# Fitting an antibody to the strands and loops of a Gcp-like domain

The surface this antibody Fv covers is a lysine-rich set of strands and adjoining loops on a bacterial Gcp-like domain-containing protein. All structures and binding effects described here are computed, and would need experiments to confirm them.

Target: MKKEKITLQLKDNKKVIGSSLWNDENNLSEKLLPEIDKLIRKNKINKENIKLTVKTDIPAGYTTTRIAKSVANAWNYANK

Starting design: VH: QVQLKESGPGLVAPSQSLSITCTVSGFSLTDYSVNWIRQPPGKGLEWLGMISSGGYPGYNSALKSRLSITKDNSKSQVFLKMNSLQTDDTARYYCARRVLGELPIDAFDYWGQGTLVTVSA VL: DIQMTQTTSSLSASLGDRVTISCRASHDIDGDLNWYQQKPDGTLKLLIYYTDNLQSGVPSRFSGSGSGTDYSLTISNLEQEDVATYFCQQYEDYPFTFGGGTKLEIK

Backbone model:
């Protein structure tokens, strides 16, 4: 069974103030937005100063990596 | 005890293929990616590529056409193959574990000792 | 690709000195920077991860700083065992890239 790690980090001026880690089981499309929402709510943070980053041990060029990065970029743009 | 150890051929002729084995212990290849880095004599470090915990390979685009990274989880071994060797492929070849965790860590936390490969006629 | 530059290729210092090694990225890397030590026998170890976090087992005389494109490693109270080459490495984007290294020698 293949399990790739996905980690989300909330940053306030480069300081990591919250993080989430899970193993992807080919369910990124179902999990990514709920995990982002959960991370935001858990840290009770005003979205205006916050940057979301995503890291994965899946290499560049795979669909999972592209989706994760695109969603994080869109979230950051919308929450400027 | 986390350990990685590279085993390679030492000397290879130009145009031949390189095969290096990284044997790991103290962790499972299903939990960590393993990355390959090389260092030509007297020069800096170059990331070659990786294989993810799930078995997905990724390569430095500059070398992608010549590289193949595979693994055997049950043997705790990762394999690097590089084709069409030239003299400028002479380097010390390292395998390293990548840790990605809840702490803000994403780094090569354990390295093998490296194995020297010389490409010479 | 993100290019990493360590403009000082070697430096020489005395025991007990404080030295600073610089590293510059061609693009903003958002603190995604590690420091590695390579001993003369070629062995490598992680010193600092994510700009300024000290890896377990690394002496507290090592510290990191920086943001954006400009980063540094500082070694206080230099000891003989610190003779090594120091590399910065970015992981903001693939391919992962390293600085050219800074070789530290004791006078």
């Amino acid at each position: 069974m293949k399990k790739e790690k996905i980690t989300l980090q909330l940053k306030d001026n480069k300081k990591v103030i919250g993080s989430s880690l899970w193993n992807d089981e080919n369910n990124l499309s179902e999990k990514l937005l709920p995990e982002i929402d959960k991370l935001i709510r858990k840290n009770k943070i005003n979205k205006e100063n916050i940057k979301l980053t995503v890291k994965t041990d899946i290499p560049a060029g795979y669909t999972t990596t592209r989706i994760a990065k695109s969603v994080a970029n869109a979230w950051n743009y919308a929450n400027k | 005890q986390v350990q990685l150890k590279e085993s390679g051929p030492g000397l290879v002729a130009p145009s031949q293929s390189l095969s290096i084995t990284c044997t790991v212990s103290g962790f499972s290849l299903t939990d960590y990616s393993v990355n390959w880095i090389r260092q030509p004599p007297g020069k800096g470090l170059e990331w070659l590529g990786m294989i993810s915990s799930g078995g997905y390979p990724g390569y430095n685009s500059a070398l992608k056409s010549r590289l193949s990274i595979t693994k055997d989880n049950s043997k705790s071994q990762v394999f690097l193959k590089m084709n069409s060797l030239q003299t400028d492929d002479t380097a010390r070849y390292y395998c390293a574990r990548r840790v990605l965790g809840e702490l803000p860590i994403d780094a090569f936390d354990y390295w093998g000792q490296g194995t020297l490969v010389t490409v010479s006629a | 690709d993100i290019q990493m530059t360590q403009t000082t290729s070697s430096l020489s210092a005395s025991l007990g000195d404080r030295v600073t090694i610089s590293c510059r990225a061609s693009h903003d890397i958002d603190g995604d920077l590690n420091w590695y030590q390579q001993k003369p026998d070629g062995t490598l170890k992680l010193l600092i991860y994510y700009t300024d976090n000290l890896q377990s087992g690394v002496p507290s005389r090592f510290s990191g700083s920086g943001s954006g494109t400009d980063y540094s490693l500082t070694i206080s109270n230099l000891e003989q065992e610190d003779v090594a080459t120091y590399f910065c490495q970015q992981y903001e984007d693939y391919p992962f890239t390293f600085g050219g290294g800074t070789k530290l020698e004791i006078k």

Binder residues are marked HC (heavy chain) or LC (light chain), and unmarked residues belong to the target. Numbering is sequential along each chain. Each round edits the reference, the best design so far, which is replaced only when a variant improves on it.

## The heavy-chain loops and their light-chain neighbors

Round 1 changes HC S to A at position 53 and LC F to Y at position 96. HC S53 hydrogen-bonds to D57 and the K3 backbone, while LC F96 has no stable contact. As long as these edits are included, the binder is predicted to track the reference closely. The alanine only grazes the target and the tyrosine finds no partner, suggesting that the serine's bonds are dispensable.

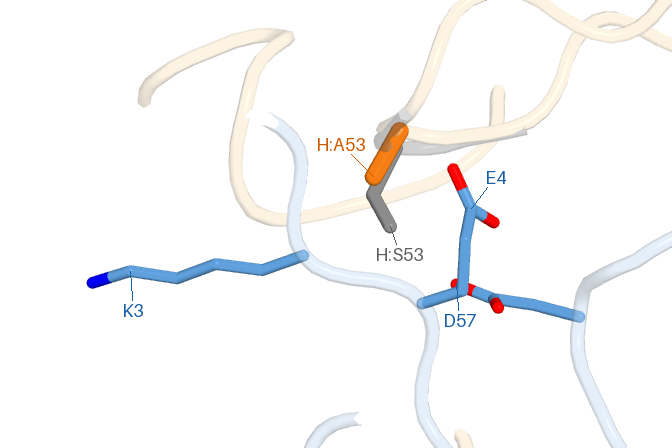
HC S to A at position 53 beside K3, E4 and D57, with the old side chain gray, the new one orange and target residues blue. In every panel, a dashed line is a polar contact in that particular model; the description keeps to bonds found in a majority of the models.

Round 2 changes HC L to Q at position 100 and LC D to G at position 32. HC L100 rests against T7, K55, T56 and D57, and LC D32 forms salt bridges with K11 and K55. Taken on its own, this pair appears to strongly disfavor predicted binding. No reliable bound structure emerges, perhaps because nonpolar packing and charge pairing are removed together.

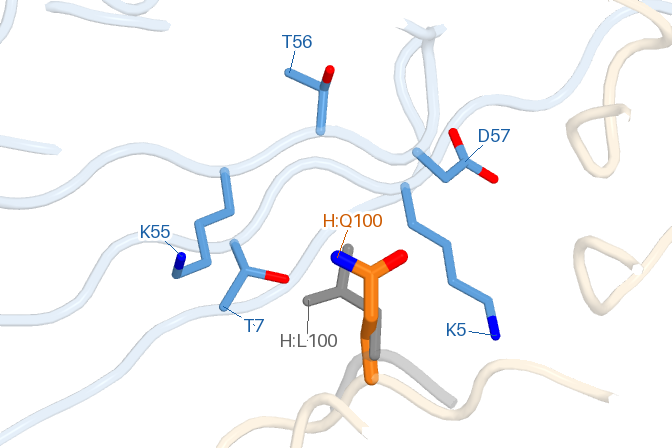
HC L to Q at position 100, with T7, K55, T56 and D57.

Round 3 changes HC L to P at position 100, the same packing site, and LC Y to F at position 50. LC Y50 lies against K11 and V16 and hydrogen-bonds to K11 and the K14 backbone. Once these edits are made, the predicted interaction is severely undermined. The binder cannot be placed with confidence. Proline may distort CDR-H3, and phenylalanine lacks the hydrogen-bonding hydroxyl.

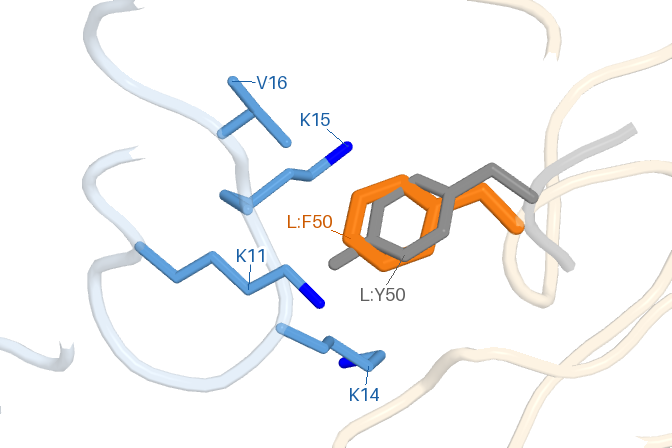
LC Y to F at position 50, with K11, K14 and V16.

Round 4 changes HC P to K at position 57, whose backbone bonds to Y62, and HC L to Y at position 100, beside K55 and T56. With both included, the binder is expected to match the reference. The lysine merely brushes Y62. The tyrosine covers K55, T56 and D57 and hydrogen-bonds to K5 and D57, while HC M50 shifts from P59 to D57. Gains and losses probably cancel.

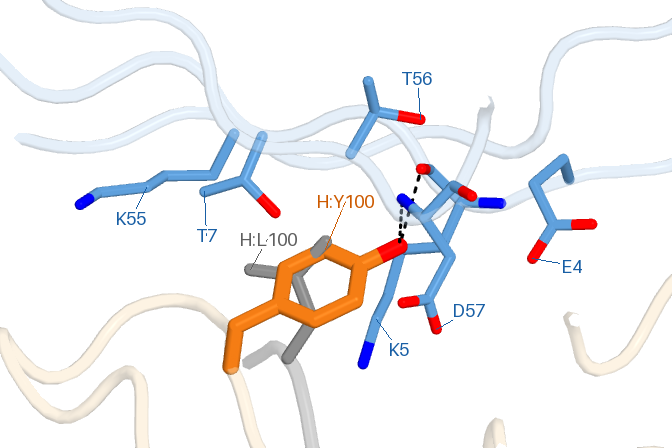
HC L to Y at position 100, with K5, K55, T56 and D57.

Round 5 changes HC L to S at position 100 and HC L to Y at position 103. The first leucine fits against T7 and K55 through D57, and the second only skims Q9. Together, the edits appear to strongly disfavor modelled binding. The complex is too uncertain to read, but serine may leave a gap, or tyrosine may crowd the loop.

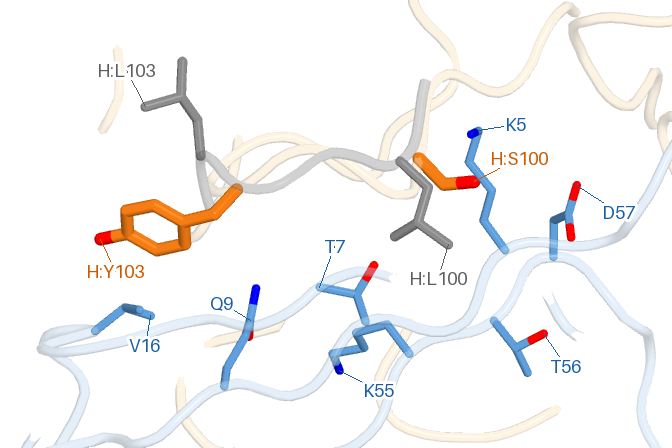
HC L to S at position 100 and L to Y at position 103, with T7, Q9, K55 and T56.

## CDR-H2 and the loop around P59

Round 6 changes HC G to Y at position 54 and HC P to R at position 57. The old residues bond through their backbones to E4 and Y62, respectively. Once both edits are made, the predicted interaction is weakened. No dependable structure results, though a large ring in place of glycine could plausibly strain the loop.

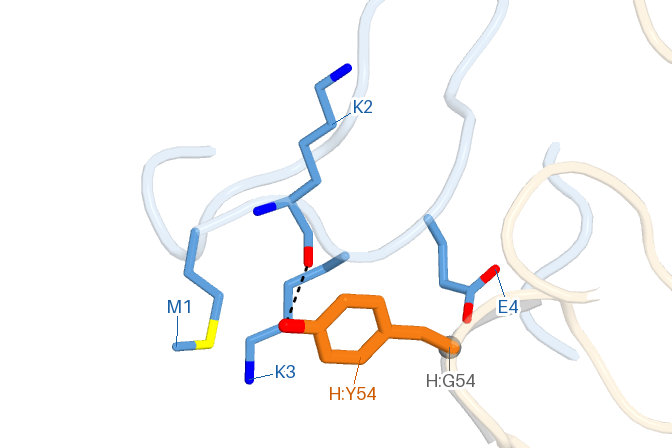
HC G to Y at position 54, with K2, K3 and E4.

Round 7 changes HC G to A at position 54, the backbone partner of E4, and HC G to S at position 55, which scarcely reaches E4. With these included, predicted binding stays level with the reference. The alanine meets K2, the serine has no lasting contact, and HC Y56 trades P59 for I58. Small side chains seem to fit here.

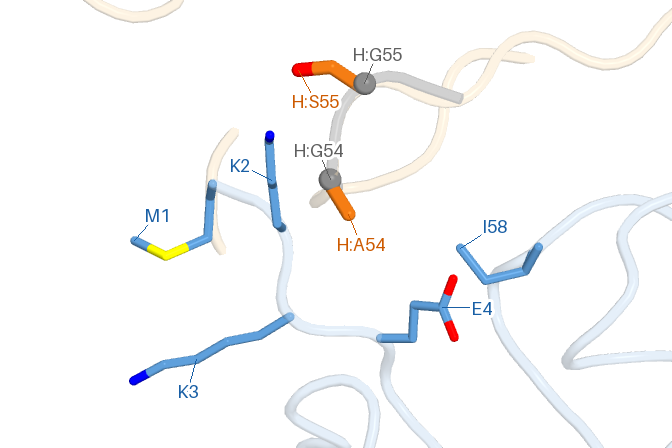
HC G to A at position 54 and G to S at position 55, with K2, E4 and I58.

Round 8 changes HC P to I at position 57, next to Y62, and again HC L to Y at position 100, next to K55 and T56. This pair appears binding-neutral in the prediction. The contacts repeat those of round 4, with isoleucine as marginal as lysine was. Their shared tyrosine probably drives the rearrangement.

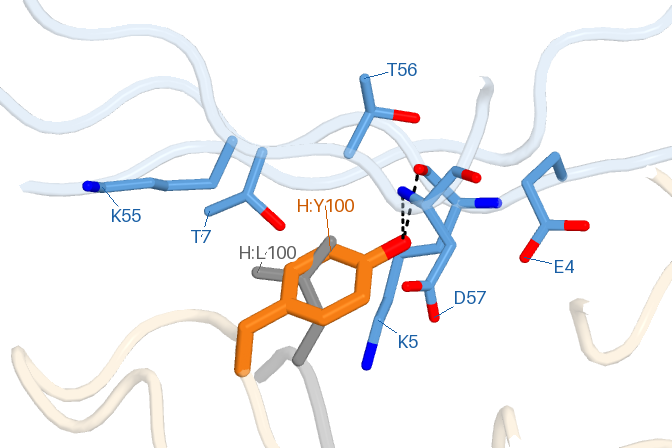
HC L to Y at position 100, with K5, K55, T56 and D57.

## Around V16, E4 and A60

Round 9 changes HC L to T at position 103, at the fringe of Q9, and LC Y to H at position 50, against K11, K14 and V16. Once these edits are made, the predicted interaction is strengthened, and this becomes the reference. Histidine keeps the K14 backbone bond and V16 contact but leaves K11, while threonine makes no persistent contact. A compact polar ring may suit the site, although the contacts do not explain the gain.

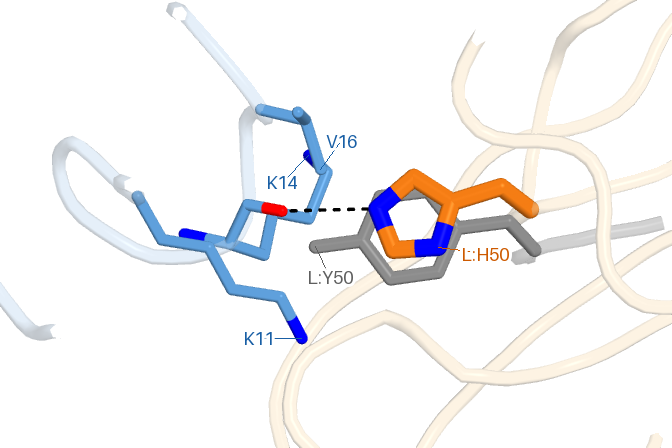
LC Y to H at position 50, with K11, K14 and V16.

Round 10 changes HC Y to R at position 56 and HC G to S at position 101. HC Y56 lies against K2, E4, P59 and Y62, and HC G101 grazes T7 and L21. With both included, the binder is predicted to outbind the reference, so both are carried forward. Arginine forms salt bridges with E4 and D24 while lying along I58, P59 and Y62, and serine only brushes L21. Added charge pairing with retained packing is the likeliest reason, though neither edit is tested alone.

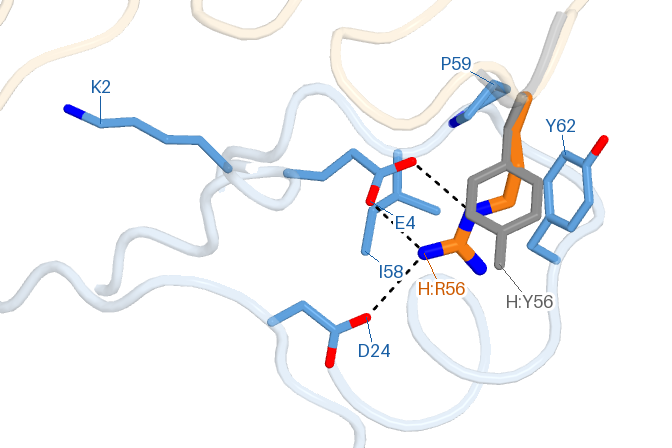
HC Y to R at position 56, with E4, D24, I58, P59 and Y62.

Round 11 changes HC G to V at position 55, marginal to E4, and LC Y to I at position 94. In the current reference, LC Y94 touches A60 and bonds to the T56 backbone. The pair appears neutral for computed binding. Valine stays peripheral and isoleucine keeps only the A60 contact, so the bond to T56 seems expendable.

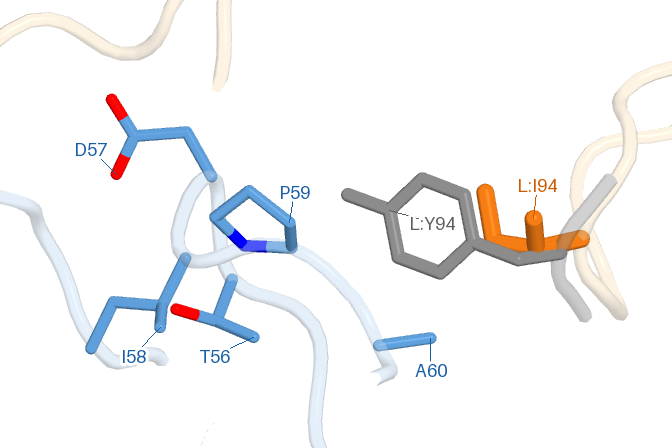
LC Y to I at position 94, with T56, P59 and A60.

Round 12 changes HC G to L at position 58 and HC S to F at position 101, which lightly touch P59 and L21, respectively. Once both edits are made, the predicted interaction is greatly weakened. Leucine presses against P59 and phenylalanine gains little, while HC R56 loses D24 and I58, and HC P57 loses its Y62 bond. The added bulk may displace CDR-H2.

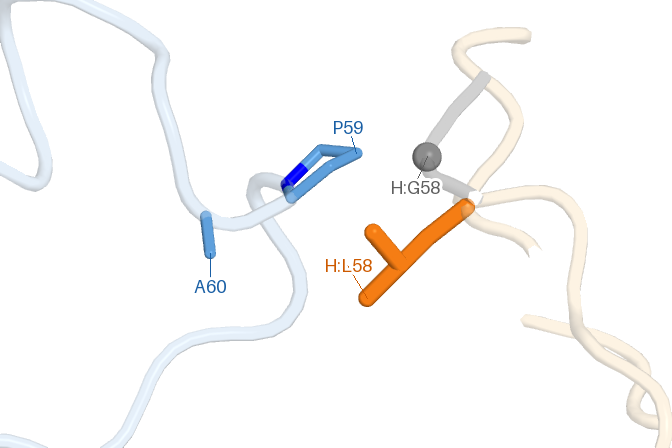
HC G to L at position 58, with P59 and A60.

Round 13 changes HC P to T at position 57, the backbone partner of Y62, and LC Y to E at position 94, beside T56 and A60. With these included, the binder is expected to outbind the reference, and it takes over that role. Threonine preserves the Y62 bond. Glutamate both touches A60 and hydrogen-bonds to its backbone, which isoleucine could not do and which may account for the gain.

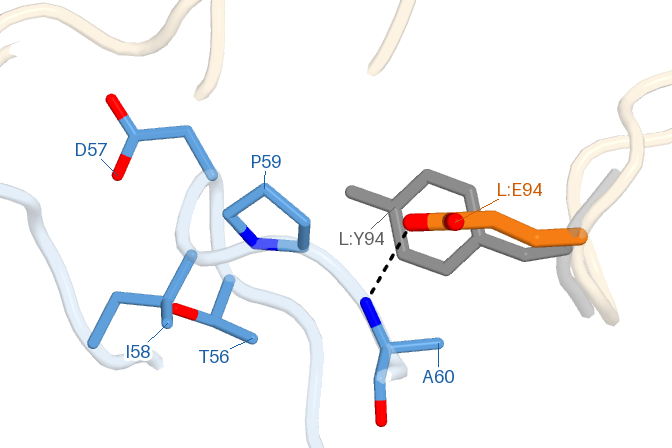
LC Y to E at position 94, with T56, P59 and A60.

## The central strands and flanking loops

Round 14 changes HC S to H at position 33, at the edge of D57, and HC P to M at position 104, which rests on V16. Taken together, these appear to strongly disfavor predicted binding. Histidine reaches E4 and bonds to D57, but methionine leaves V16 and HC E102 lets go of S19. The proline may have been holding CDR-H3 in shape.

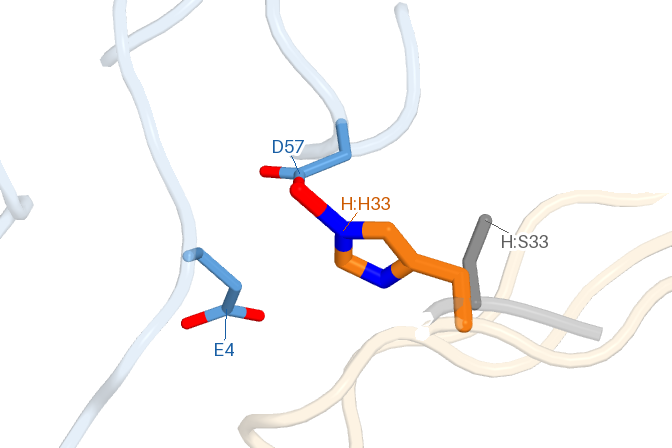
HC S to H at position 33, with E4 and D57.

Round 15 changes HC G to T at position 58, close to P59, and LC H to Q at position 50, which engages K14 and V16. Once they are made, the modelled interaction is undermined. Glutamine keeps the K14 bond but loses V16, suggesting that a ring matters. Threonine meets P59 and the neighboring backbone bond to Y62 disappears, as with leucine, which hints at crowding.

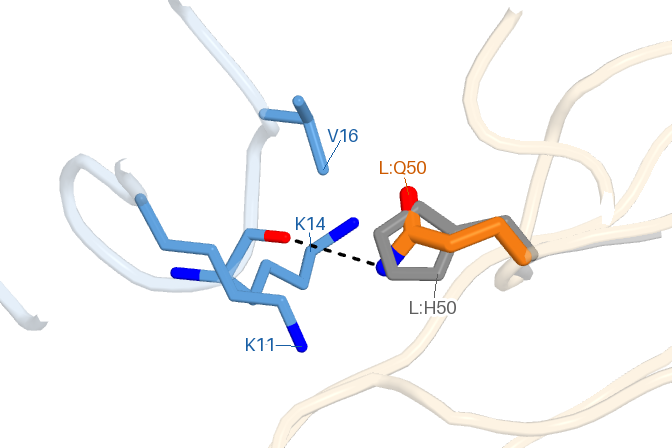
LC H to Q at position 50, with K11, K14 and V16.

Round 16 changes HC R to Y at position 56 and LC E to Y at position 94, restoring the starting residues. HC R56 pairs with E4 and D24, and LC E94 bonds to the A60 backbone. With these reversals, the binder is predicted to underperform the reference. Both tyrosines still make close contact, and HC Y56 bonds to K2, but the salt bridges and A60 bond vanish. Packing alone seems a poor substitute.

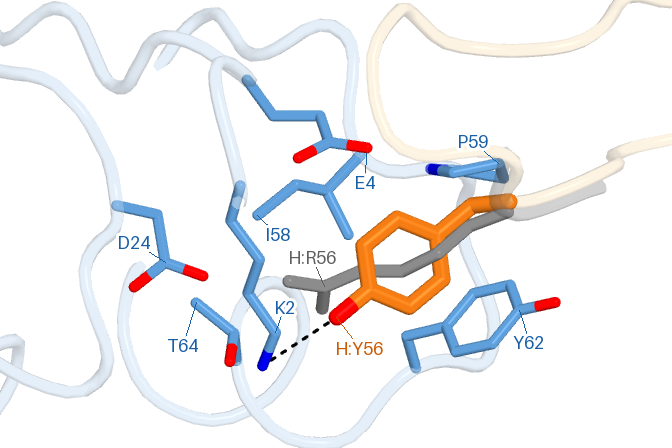
HC R to Y at position 56, with K2, E4, D24, P59 and Y62.

Round 17 changes HC S to D at position 52 and HC R to Y at position 98. The old residues hydrogen-bond to E4 and the T56 backbone, respectively. This pair appears to strongly disfavor computed binding. Aspartate puts a negative charge beside E4, and tyrosine finds no steady partner. Repulsion and the lost bonds may both contribute.

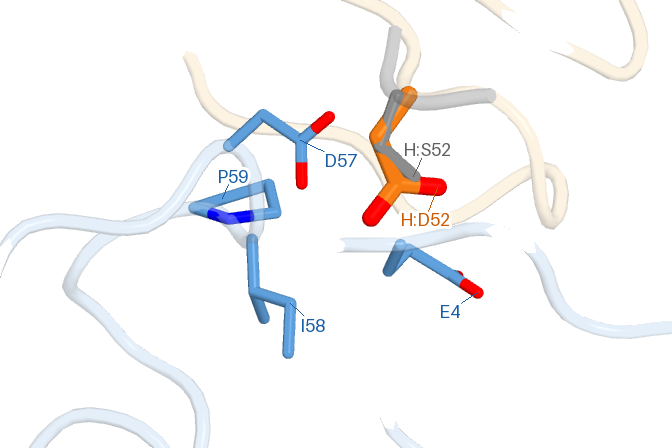
HC S to D at position 52, with E4, D57 and P59.

Round 18 changes HC L to Q at position 100, now against K55 and T56, and LC D to F at position 32, which pairs with K11 and K55. Once both edits are made, the predicted interaction is weakened. Glutamine bonds to the D57 backbone but leaves K55, and LC H50 loses K14 and V16. Phenylalanine lies along K11, T53 and K55 but cannot balance the lysines' charge, a possible cost shared with glycine in round 2.

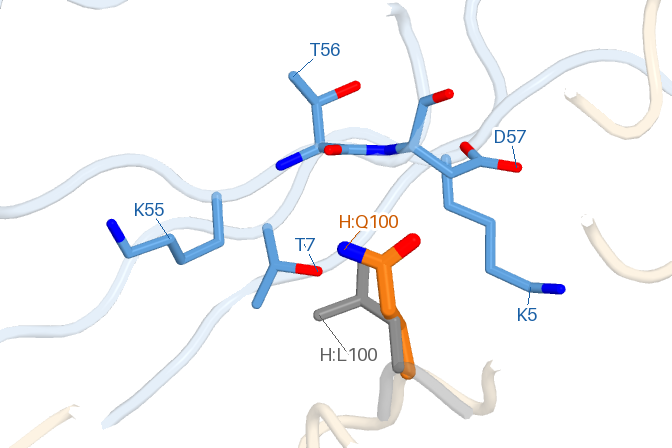
HC L to Q at position 100, with K55, T56 and D57.

## What this surface asks of a binder

The best design is the reference from round 13, which is predicted to bind far better than the start. It carries the edits of rounds 9, 10 and 13: HC R56, T57, S101 and T103, and LC H50 and E94.

Final design: VH: QVQLKESGPGLVAPSQSLSITCTVSGFSLTDYSVNWIRQPPGKGLEWLGMISSGGRTGYNSALKSRLSITKDNSKSQVFLKMNSLQTDDTARYYCARRVLSETPIDAFDYWGQGTLVTVSA VL: DIQMTQTTSSLSASLGDRVTISCRASHDIDGDLNWYQQKPDGTLKLLIYHTDNLQSGVPSRFSGSGSGTDYSLTISNLEQEDVATYFCQQYEDEPFTFGGGTKLEIK

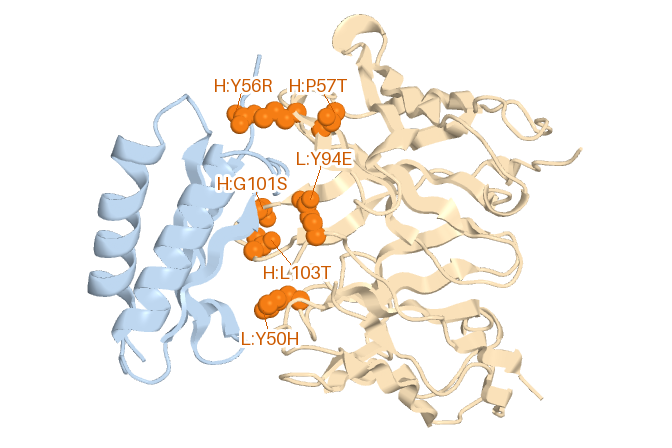
The final complex, with the target pale blue, the binder pale orange and side chains that differ from the start as orange spheres.

The predictions favor matching charge patch by patch. LC D30, D32 and E92 face the target's K11 and K55, while HC R56 pairs with the target's E4 and D24. Polar groups reach the exposed target backbone: LC H50 at K14, HC R98 at T56 and LC E94 at A60. Packing comes from leucine or tyrosine at HC position 100 against K55 and T56, and from HC P104 and the LC H50 ring against V16.

Because every edit came with a partner, the cautions for single positions are inferences. The predictions favor keeping glycine at HC position 58, small residues at HC positions 33, 54 and 101, and a neutral hydrogen-bond donor at HC position 52. They argue against an acid beside the target's E4, against losing the acid at LC position 32, and against serine, glutamine or proline at HC position 100.